Refining a Minibinder Against the MSP Domain of MOSPD2

A proline sits in a surface loop of the MSP domain of human motile sperm domain-containing protein 2 (MOSPD2), offering a rigid, nonpolar ring amid charged and polar neighbours. This domain is the target, and an 80-residue helical minibinder is modelled against the surface that includes the ring.

Target sequence: LLHISPAEELYFGSTESGEKKTLIVLTNVTKNIVAFKVRTTAPEKYRVKPSNSSCDPGASVDIVVSPHGGLTVSAQDRFLIMAAEMEQSSGTGPAELTQFWKEVPRNKVMEHRLRCHTV

Starting binder sequence: SELERIAKKIIKVFEKGENAYEEEKAMEEFYDLVKLKYKLQKELKNNKKLSKKEKKKIRKKIKLLKRLIREIVPYISMPQ

Structure prediction before any mutation:
Amino acid sequence: LLHISPAEELYFGSTESGEKKTLIVLTNVTKNIVAFKVRTTAPEKYRVKPSNSSCDPGASVDIVVSPHGGLTVSAQDRFLIMAAEMEQSSGTGPAELTQFWKEVPRNKVMEHRLRCHTV
Amino acid sequence: SELERIAKKIIKVFEKGENAYEEEKAMEEFYDLVKLKYKLQKELKNNKKLSKKEKKKIRKKIKLLKRLIREIVPYISMPQ
């Protein structure tokens, strides 16, 4: 459904500006639009952007994850990516995504979990 | 209080789950609460001109923000 990079662990590296962040890259390998949501066990620790969106067929979306205010990444923190195909290529405005998530059968939702690598 | 009203609004958005715009807006409001808590913690630590009375008020506000953030987290966090 989606190719997800990294596959298992997030590595938080400093940018040239000294900010810690990491990137999750989602690639839609289907012929349909894929709706996705990103959740974490510690939403008070991490900014996730975007956290509720869609990915066009064959496209990739970059999700930026960064700890707030220099907080320490814990090996116990987890991220969940929930994704499902939108089988009718209808519009993907926010109202359509909301309705889609209300109606999608649970067995059609892919879940992928990522750990956090720590020293 | 105003912070309590904001927290209840955020919780209601995620309980209903009816509008992706409202969910993204609520996440921004949640991040604002987190930022305010850290700003106040920094001020308490760094501002040497604060009186004991002012420090007590800031500590009470930080305690309130910690409680509200803890109440919101289950509605927006990863399901099990």
């Amino acid at each position: 459904l989606l190719h997800i990079s990294p596959a298992e662990e997030l590595y938080f590296g400093s940018t040239e500006s000294g900010e810690k962040k990491t990137l999750i890259v989602l690639t839609n390998v289907t012929k349909n639009i894929v709706a996705f949501k990103v959740r974490t066990t510690a939403p008070e620790k991490y900014r996730v952007k975007p956290s509720n969106s869609s990915c066009d067929p064959g496209a990739s979306v970059d999700i930026v994850v960064s700890p707030h205010g220099g907080l320490t990444v814990s090996a116990q923190d987890r991220f969940l990516i929930m994704a499902a195909e939108m089988e009718q290529s209808s519009g993907t405005g926010p109202a359509e995504l909301t309705q889609f998530w209300k109606e999608v059968p649970r067995n059609k939702v892919m879940e992928h979990r990522l750990r956090c690598h720590t020293v | 209080s105003e912070l309590e009203r904001i927290a209840k609004k955020i919780i209601k958005v995620f309980e209903k789950g009816e509008n992706a715009y409202e969910e993204e807006k609520a996440m921004e409001e949640f991040y604002d609460l987190v930022k305010l808590k850290y700003k106040l913690q920094k001020e308490l630590k760094n501002n040497k001109k604060l009186s004991k009375k002012e420090k007590k008020k800031i500590r009470k506000k930080i305690k309130l923000l910690k409680r509200l953030i803890r109440e919101i987290v289950p509605y927006i966090s990863m399901p099990q």

The proline is Pro43 of the target. In the starting complex, binder residues Phe30, Val73, Ile76 and Ser77 gather around it, while binder Met78 lies beside target Thr40. The binder's second helix stretches across the site, from target Thr98 at one end to Leu71 at the other.

All structures and outcomes here come from computed predictions of the interface, and none has been tested by experiment. Each design is made from the best one so far, called the incumbent, and is compared with it.

1. The first design puts tyrosine in place of Ala20, a residue of the binder's second helix whose backbone hydrogen-bonds to target Thr98. The result is expected to be a weaker binder, and the starting design remains the incumbent. No reliable placement on the target emerges, so new contacts cannot be assigned. A bulky aromatic ring may suit this position poorly, although the structure cannot establish why.

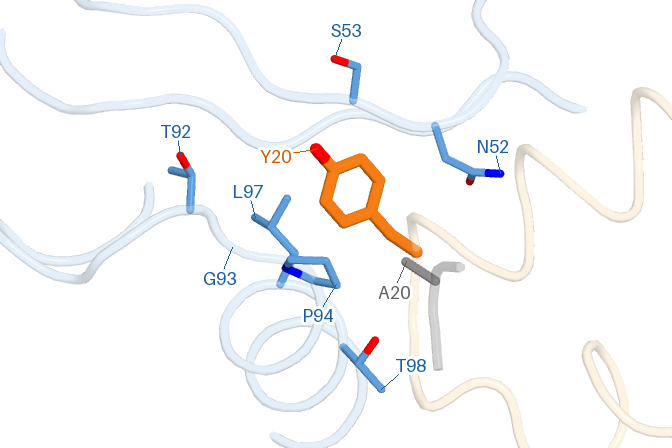
Tyrosine in place of binder Ala20, near target Asn52, Pro94, Leu97 and Thr98, with the old side chain gray, the new one orange and target residues blue. In every panel, a dashed line is a polar contact in that particular model; a bond that most other predictions lack is treated as absent in the text.

2. Lysine goes in place of Tyr21, which rests against target Pro94 from the second helix. Predicted binding is about the same, and the mutation is not kept. Lys21 still meets Pro94, binder Glu18 gains salt bridges to target Lys37 and Arg39, and binder Val73 loses contact with target Glu44. The hydrocarbon stem of lysine can apparently serve against this proline about as well as a ring.

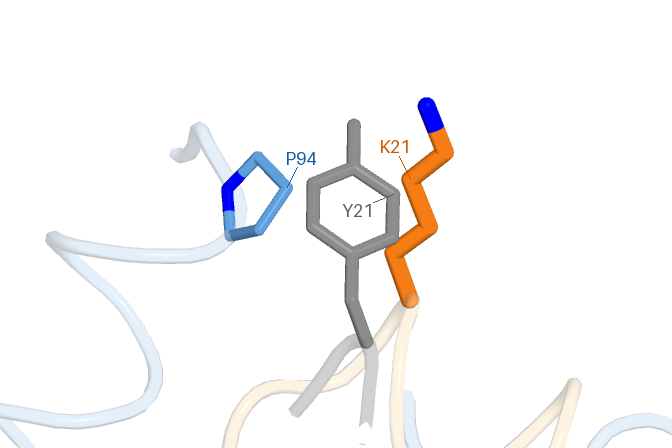
Lysine in place of binder Tyr21, beside target Pro94.

3. This design combines phenylalanine in place of Tyr31 with methionine in place of Ser77. Tyr31, in the second helix, lies against target Arg47 and His68 and hydrogen-bonds to the backbone of Val48; Ser77, in the binder's tail, touches target Pro43. A far weaker binder is expected, and both mutations are dropped. The complex is too uncertain to yield contacts. Phenylalanine lacks tyrosine's hydrogen-bonding hydroxyl, and methionine may crowd the proline, but the effects cannot be separated.

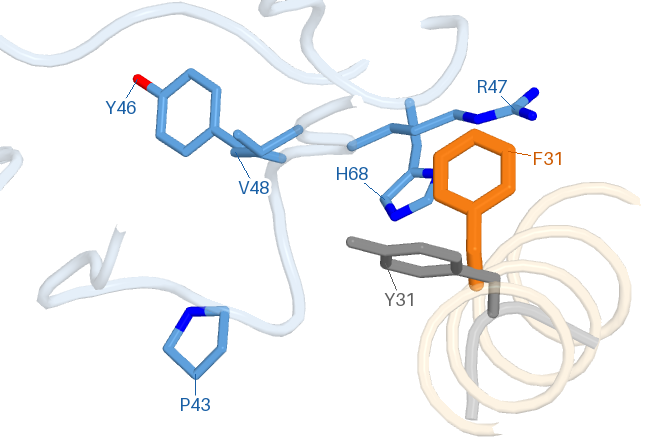
Phenylalanine in place of binder Tyr31, with target Arg47, Val48 and His68.

4. Glutamate is introduced in place of Ala20, and valine in place of Ile76. The alanine bonds through its backbone to target Thr98, while the isoleucine, in the third helix, leans on target Pro43. The design is expected to be a slightly stronger binder and becomes the incumbent. Glu20 forms a salt bridge with target Lys37 and touches Trp101, Val76 stays on Pro43, and binder Glu23 loses its hydrogen bond to target Asn52. The gain could come from the charge pairing, from the fit of the smaller valine, or from both.

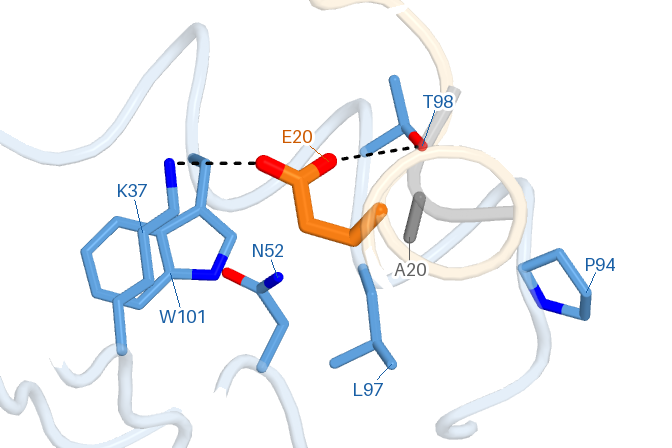
Glutamate in place of binder Ala20, with target Lys37, Asn52, Thr98 and Trp101.

5. The next mutation is glutamate in place of Tyr21, the binder's contact with target Pro94. The design is expected to bind about as well as the incumbent, which stays. Glu21 keeps the proline contact, while binder Glu20 gives up its salt bridge with target Lys37 and settles against Asn52. Since aromatic, positive and negative side chains fare alike, position 21 seems to make few chemical demands.

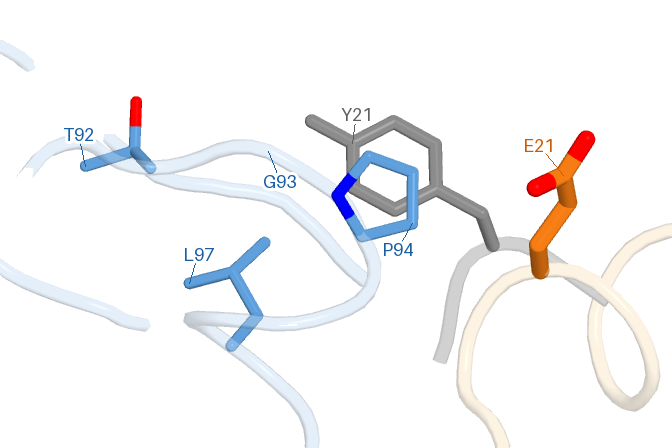
Glutamate in place of binder Tyr21, near target Gly93, Pro94 and Leu97.

6. The loop before the second helix receives glutamine in place of Gly17 and serine in place of Asn19. Gly17 has no consistent contact with the target, and Asn19 only grazes target Thr98. The prediction is for a slightly stronger binder, so both mutations are carried forward. Ser19 lies against target Pro94 and Thr98, with a backbone hydrogen bond to the latter, and Gln17 brushes target Thr98 and Lys102. Binder Glu23 gains a salt bridge to target Lys37, binder Glu24 gains a hydrogen bond to target Asn52, and binder Tyr38 leaves target Gly69. The loop probably sits more snugly, though neither mutation can claim the credit alone.

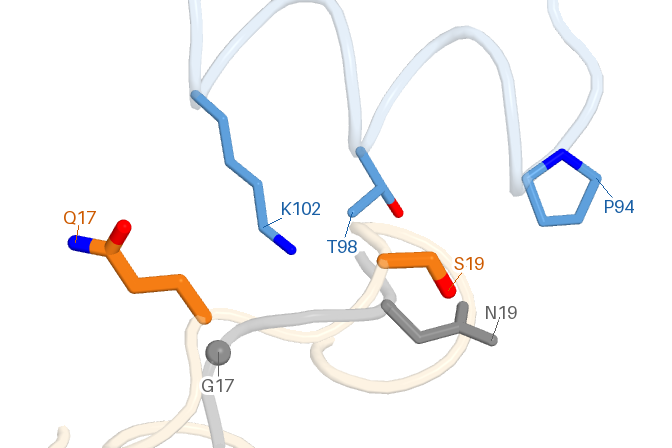
Glutamine in place of binder Gly17 and serine in place of Asn19, with target Pro94, Thr98 and Lys102.

7. Glutamine goes in place of Glu23, a second-helix residue that now forms salt bridges with target Lys37 and Arg39. Expected to be a slightly stronger binder, this design takes over as the incumbent. Gln23 hydrogen-bonds to Arg39 and rests against target Asn52. Surface salt bridges often yield little once the cost of stripping water from the charges is paid, and a neutral amide may keep a useful polar contact more cheaply.

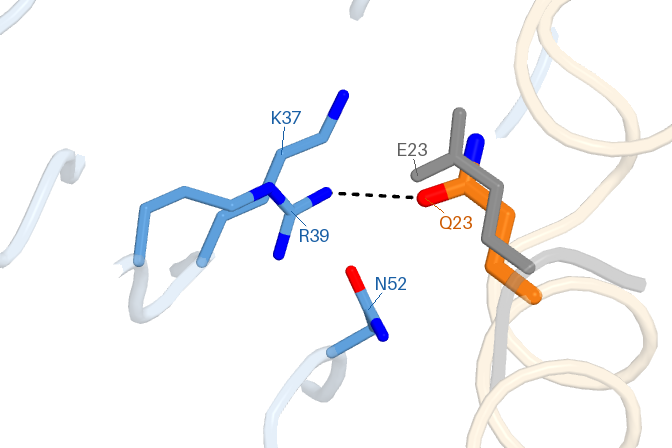
Glutamine in place of binder Glu23, with target Lys37, Arg39 and Asn52.

8. In the binder's tail, aspartate is put in place of Met78. The methionine nestles among target Arg39, Thr40, Thr41, Arg78, Leu80 and Arg113, and its backbone hydrogen-bonds to that of Thr40. The design is expected to be a far weaker binder and is set aside. It finds no dependable position on the target. Despite its arginines, this patch probably presents a nonpolar lining of leucine, threonine methyl groups and arginine stems, which a short, charged side chain cannot cover.

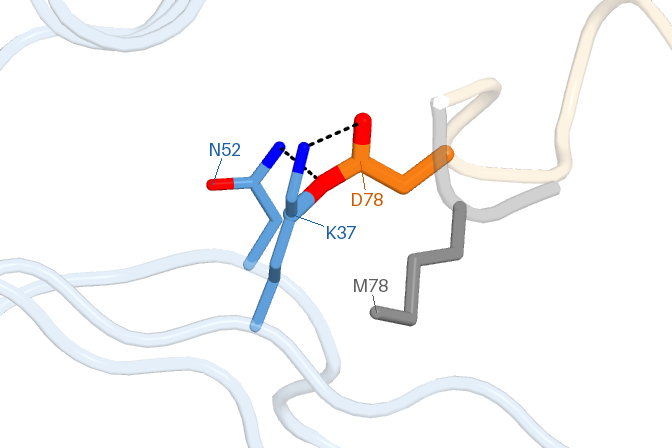
Aspartate in place of binder Met78, with the old binder laid onto the new pose and target Lys37 and Asn52 drawn.

9. Leucine in place of Phe30 is paired with tryptophan in place of Val76. Phe30 reaches from the second helix to target Pro43 and Glu44, and Val76 meets the same proline from the third. A far weaker binder is predicted, leaving the incumbent unchanged. No trustworthy binding arrangement is found. Tryptophan may be too large for the space beside the proline, or leucine may cover it less well than a flat ring; either could be responsible.

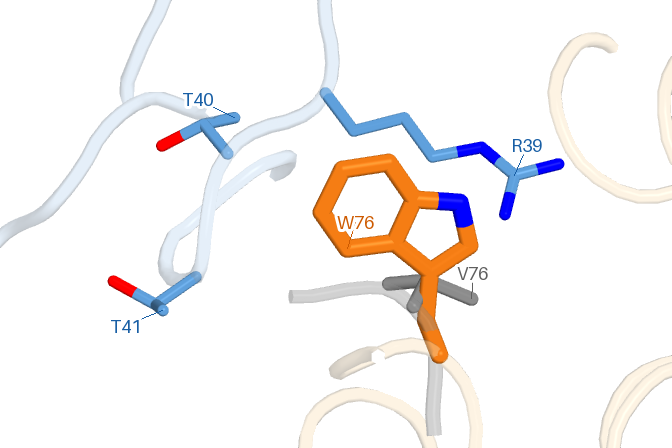
Tryptophan in place of binder Val76, with the old binder laid onto the new pose and target Arg39, Thr40 and Thr41 drawn.

10. Alanine is tried in place of Ser77, the tail residue touching target Pro43. Expected binding is essentially unchanged, and serine stays. Ala77 makes the same contact, suggesting that the hydroxyl is dispensable. Farther away, binder Glu20 trades its contacts with target Ser53 for a salt bridge to Lys37 and hydrogen bonds to Asn52 and Thr98, while binder Ser19 slips off target Pro94.

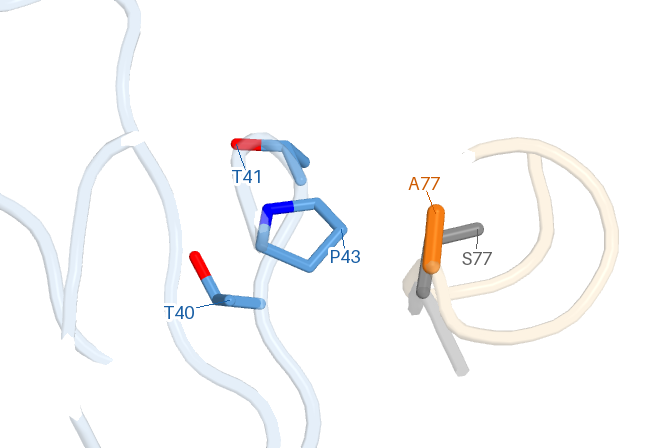
Alanine in place of binder Ser77, with target Thr40, Thr41 and Pro43.

11. This design has leucine in place of Lys16 and tyrosine in place of Glu20. Lys16, in the first helix, only just reaches target Lys102. Glu20 lies against target Asn52, Ser53 and Leu97 and hydrogen-bonds to the Ser53 backbone. The pair is expected to give neither a stronger nor a weaker binder and is not adopted. Tyr20 covers the same residues without the hydrogen bond, and Leu16 remains marginal to the interface. Small packing contacts come and go elsewhere. Either both mutations are neutral or their effects cancel.

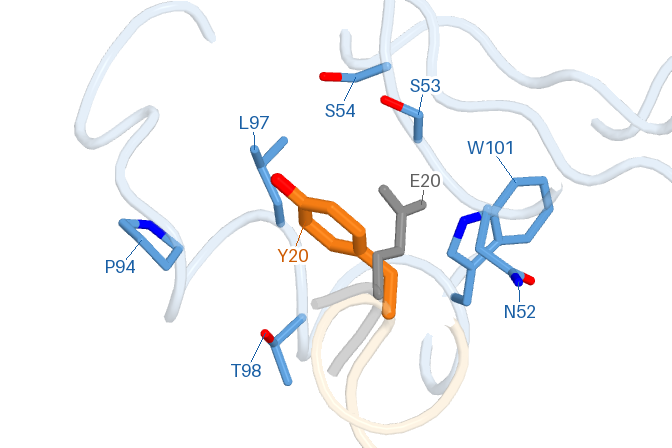
Tyrosine in place of binder Glu20, with target Asn52, Ser53, Leu97 and Trp101.

12. Leucine in place of Lys16, at the fringe of target Lys102, is now the sole mutation. The design is expected to be a stronger binder, and it becomes the incumbent. Leu16 itself still hardly meets Lys102, but neighbouring binder Gln17 now rests against it. Removing a positive charge may let this part of the binder approach the target lysine more easily. The comparison with design 11 also implies that tyrosine at position 20 offsets this gain, consistent with its cost in design 1.

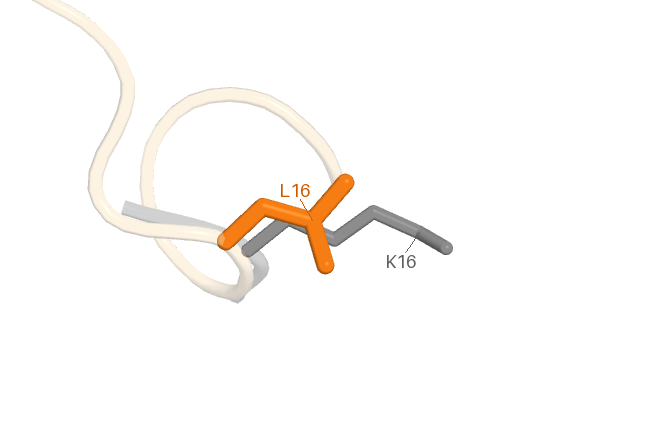
Leucine in place of binder Lys16, with no target residue close enough to be drawn.

13. Alanine goes in place of Ser77 in the new incumbent, where the serine still touches target Pro43. Predicted binding holds level, so the mutation is not retained. Ala77 stays on the proline amid scattered changes: binder Glu24 gains a hydrogen bond to target Ser51, for example, while binder Glu28 loses a salt bridge to target Arg47. Serine and alanine appear interchangeable in both backgrounds.

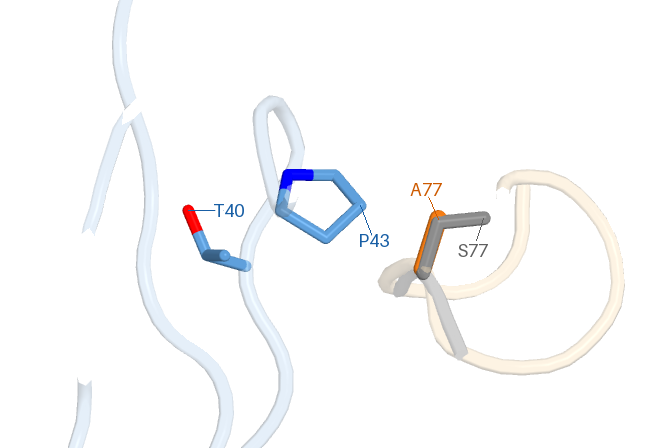
Alanine in place of binder Ser77, beside target Thr40 and Pro43.

14. Isoleucine is put in place of Glu2, a first-helix residue with no lasting target contact. An equally strong binder is expected, and the incumbent stands. Ile2 does not engage the target either, which probably explains the result. Binder Glu28 loses its salt bridge to target Arg47 and binder Tyr31 its packing against target Val48, without evident cost.

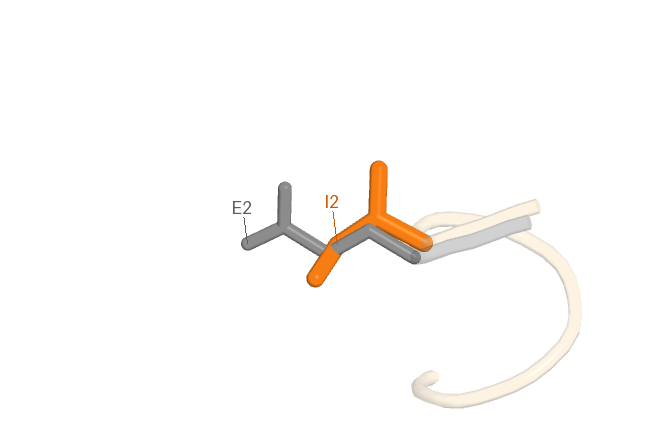
Isoleucine in place of binder Glu2, with no target residue near enough to be shown.

15. Asparagine in place of Val34 accompanies arginine in place of Val73. Val34, in the second helix, touches target Glu44 and His68; Val73, in the third, touches target Pro43 and Glu44. This design is expected to be a weaker binder and is discarded. Asn34 keeps the old contacts, while Arg73 stays on Pro43, forms a salt bridge with Glu44 and hydrogen-bonds to the backbone of target Thr41. Other polar contacts appear too, but binder Gln23 loses its bond to target Arg39 and binder Pro79 leaves target Leu80. The contacts alone do not explain the decline. Possibly the new polar groups cost more to bury than their interactions return.

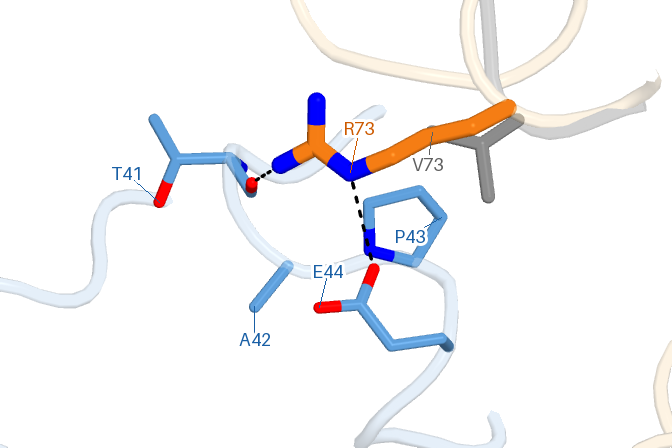
Arginine in place of binder Val73, with target Thr41, Pro43 and Glu44.

16. Methionine goes in place of Val76, which sits against target Pro43. The expectation is a far weaker binder, so valine is kept. Met76 still touches the proline, but contacts shift at the other end of the interface. Binder Gln17 leaves target Lys102, and binder Gln23 and Glu24 lose contacts with target Asn52, while new ones form with target Ser51, Pro94 and Thr98. A longer, unbranched side chain may nudge the whole binder out of a position that compact, branched valine or isoleucine allows.

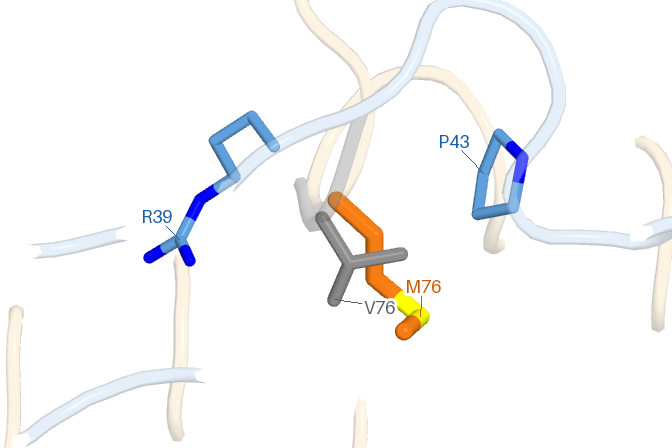
Methionine in place of binder Val76, with target Arg39 and Pro43.

17. Alanine in place of Glu20 is combined with glutamate in place of Met78. Glu20 lies against target Asn52 and Ser53, and Met78 occupies the patch around target Thr40 and Leu80. The design is expected to be a far weaker binder, and neither mutation is kept. Its placement is too uncertain for contacts to be read. Glu78 is the likelier cause, since the starting design accommodates Ala20 and aspartate at position 78 is very costly by itself, but this pairing does not isolate it.

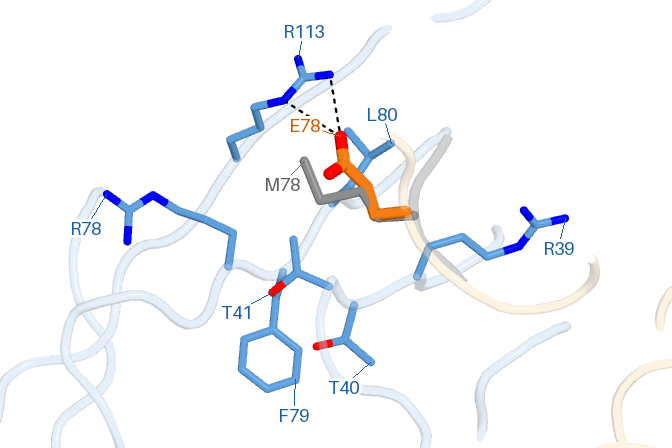
Glutamate in place of binder Met78, with target Arg39, Thr40, Arg78, Leu80 and Arg113.

The best design overall is design 12, which differs from the start by Leu16, Gln17, Ser19, Glu20, Gln23 and Val76. It is expected to be a far stronger binder than the starting design, although its interface is predicted with only moderate confidence.

Final binder sequence: SELERIAKKIIKVFELQESEYEQEKAMEEFYDLVKLKYKLQKELKNNKKLSKKEKKKIRKKIKLLKRLIREIVPYVSMPQ

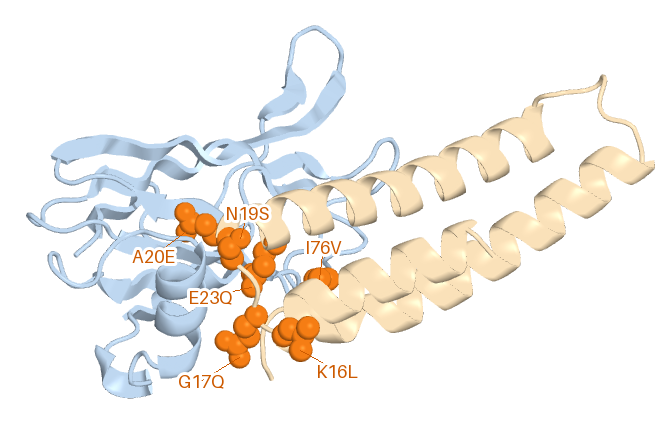
The whole final complex, with the target pale blue, the binder pale orange and the side chains that differ from the start shown as orange spheres.

Against this target, the predictions favor a closely fitted nonpolar centre. Binder Phe30, Val73 and Val76 surround target Pro43, with Val34 nearby against target Glu44 and His68. Position 76 does best with a compact, branched side chain, and position 77 accepts serine or alanine. Binder Met78 supplies a flexible nonpolar chain for the patch at target Thr40 and Leu80. Binder Tyr31, which hydrogen-bonds to target Val48 and Ser51, is worth keeping, although its contribution is never tested alone.

Toward the start of the second helix, the predictions favor uncharged leucine at binder position 16, near target Lys102, and neutral glutamine at 23, facing target Arg39 and Asn52. Polar Gln17, Ser19 and Glu20 complete this edge of the binder, while positions 2 and 21 are indifferent to the substitutions tried. The clearest things to avoid are an acid at 78, methionine at 76 and tyrosine at 20. The paired changes at 30 and 76, at 31 and 77, and at 34 and 73 are also disfavored, the last despite its added salt bridges and hydrogen bonds.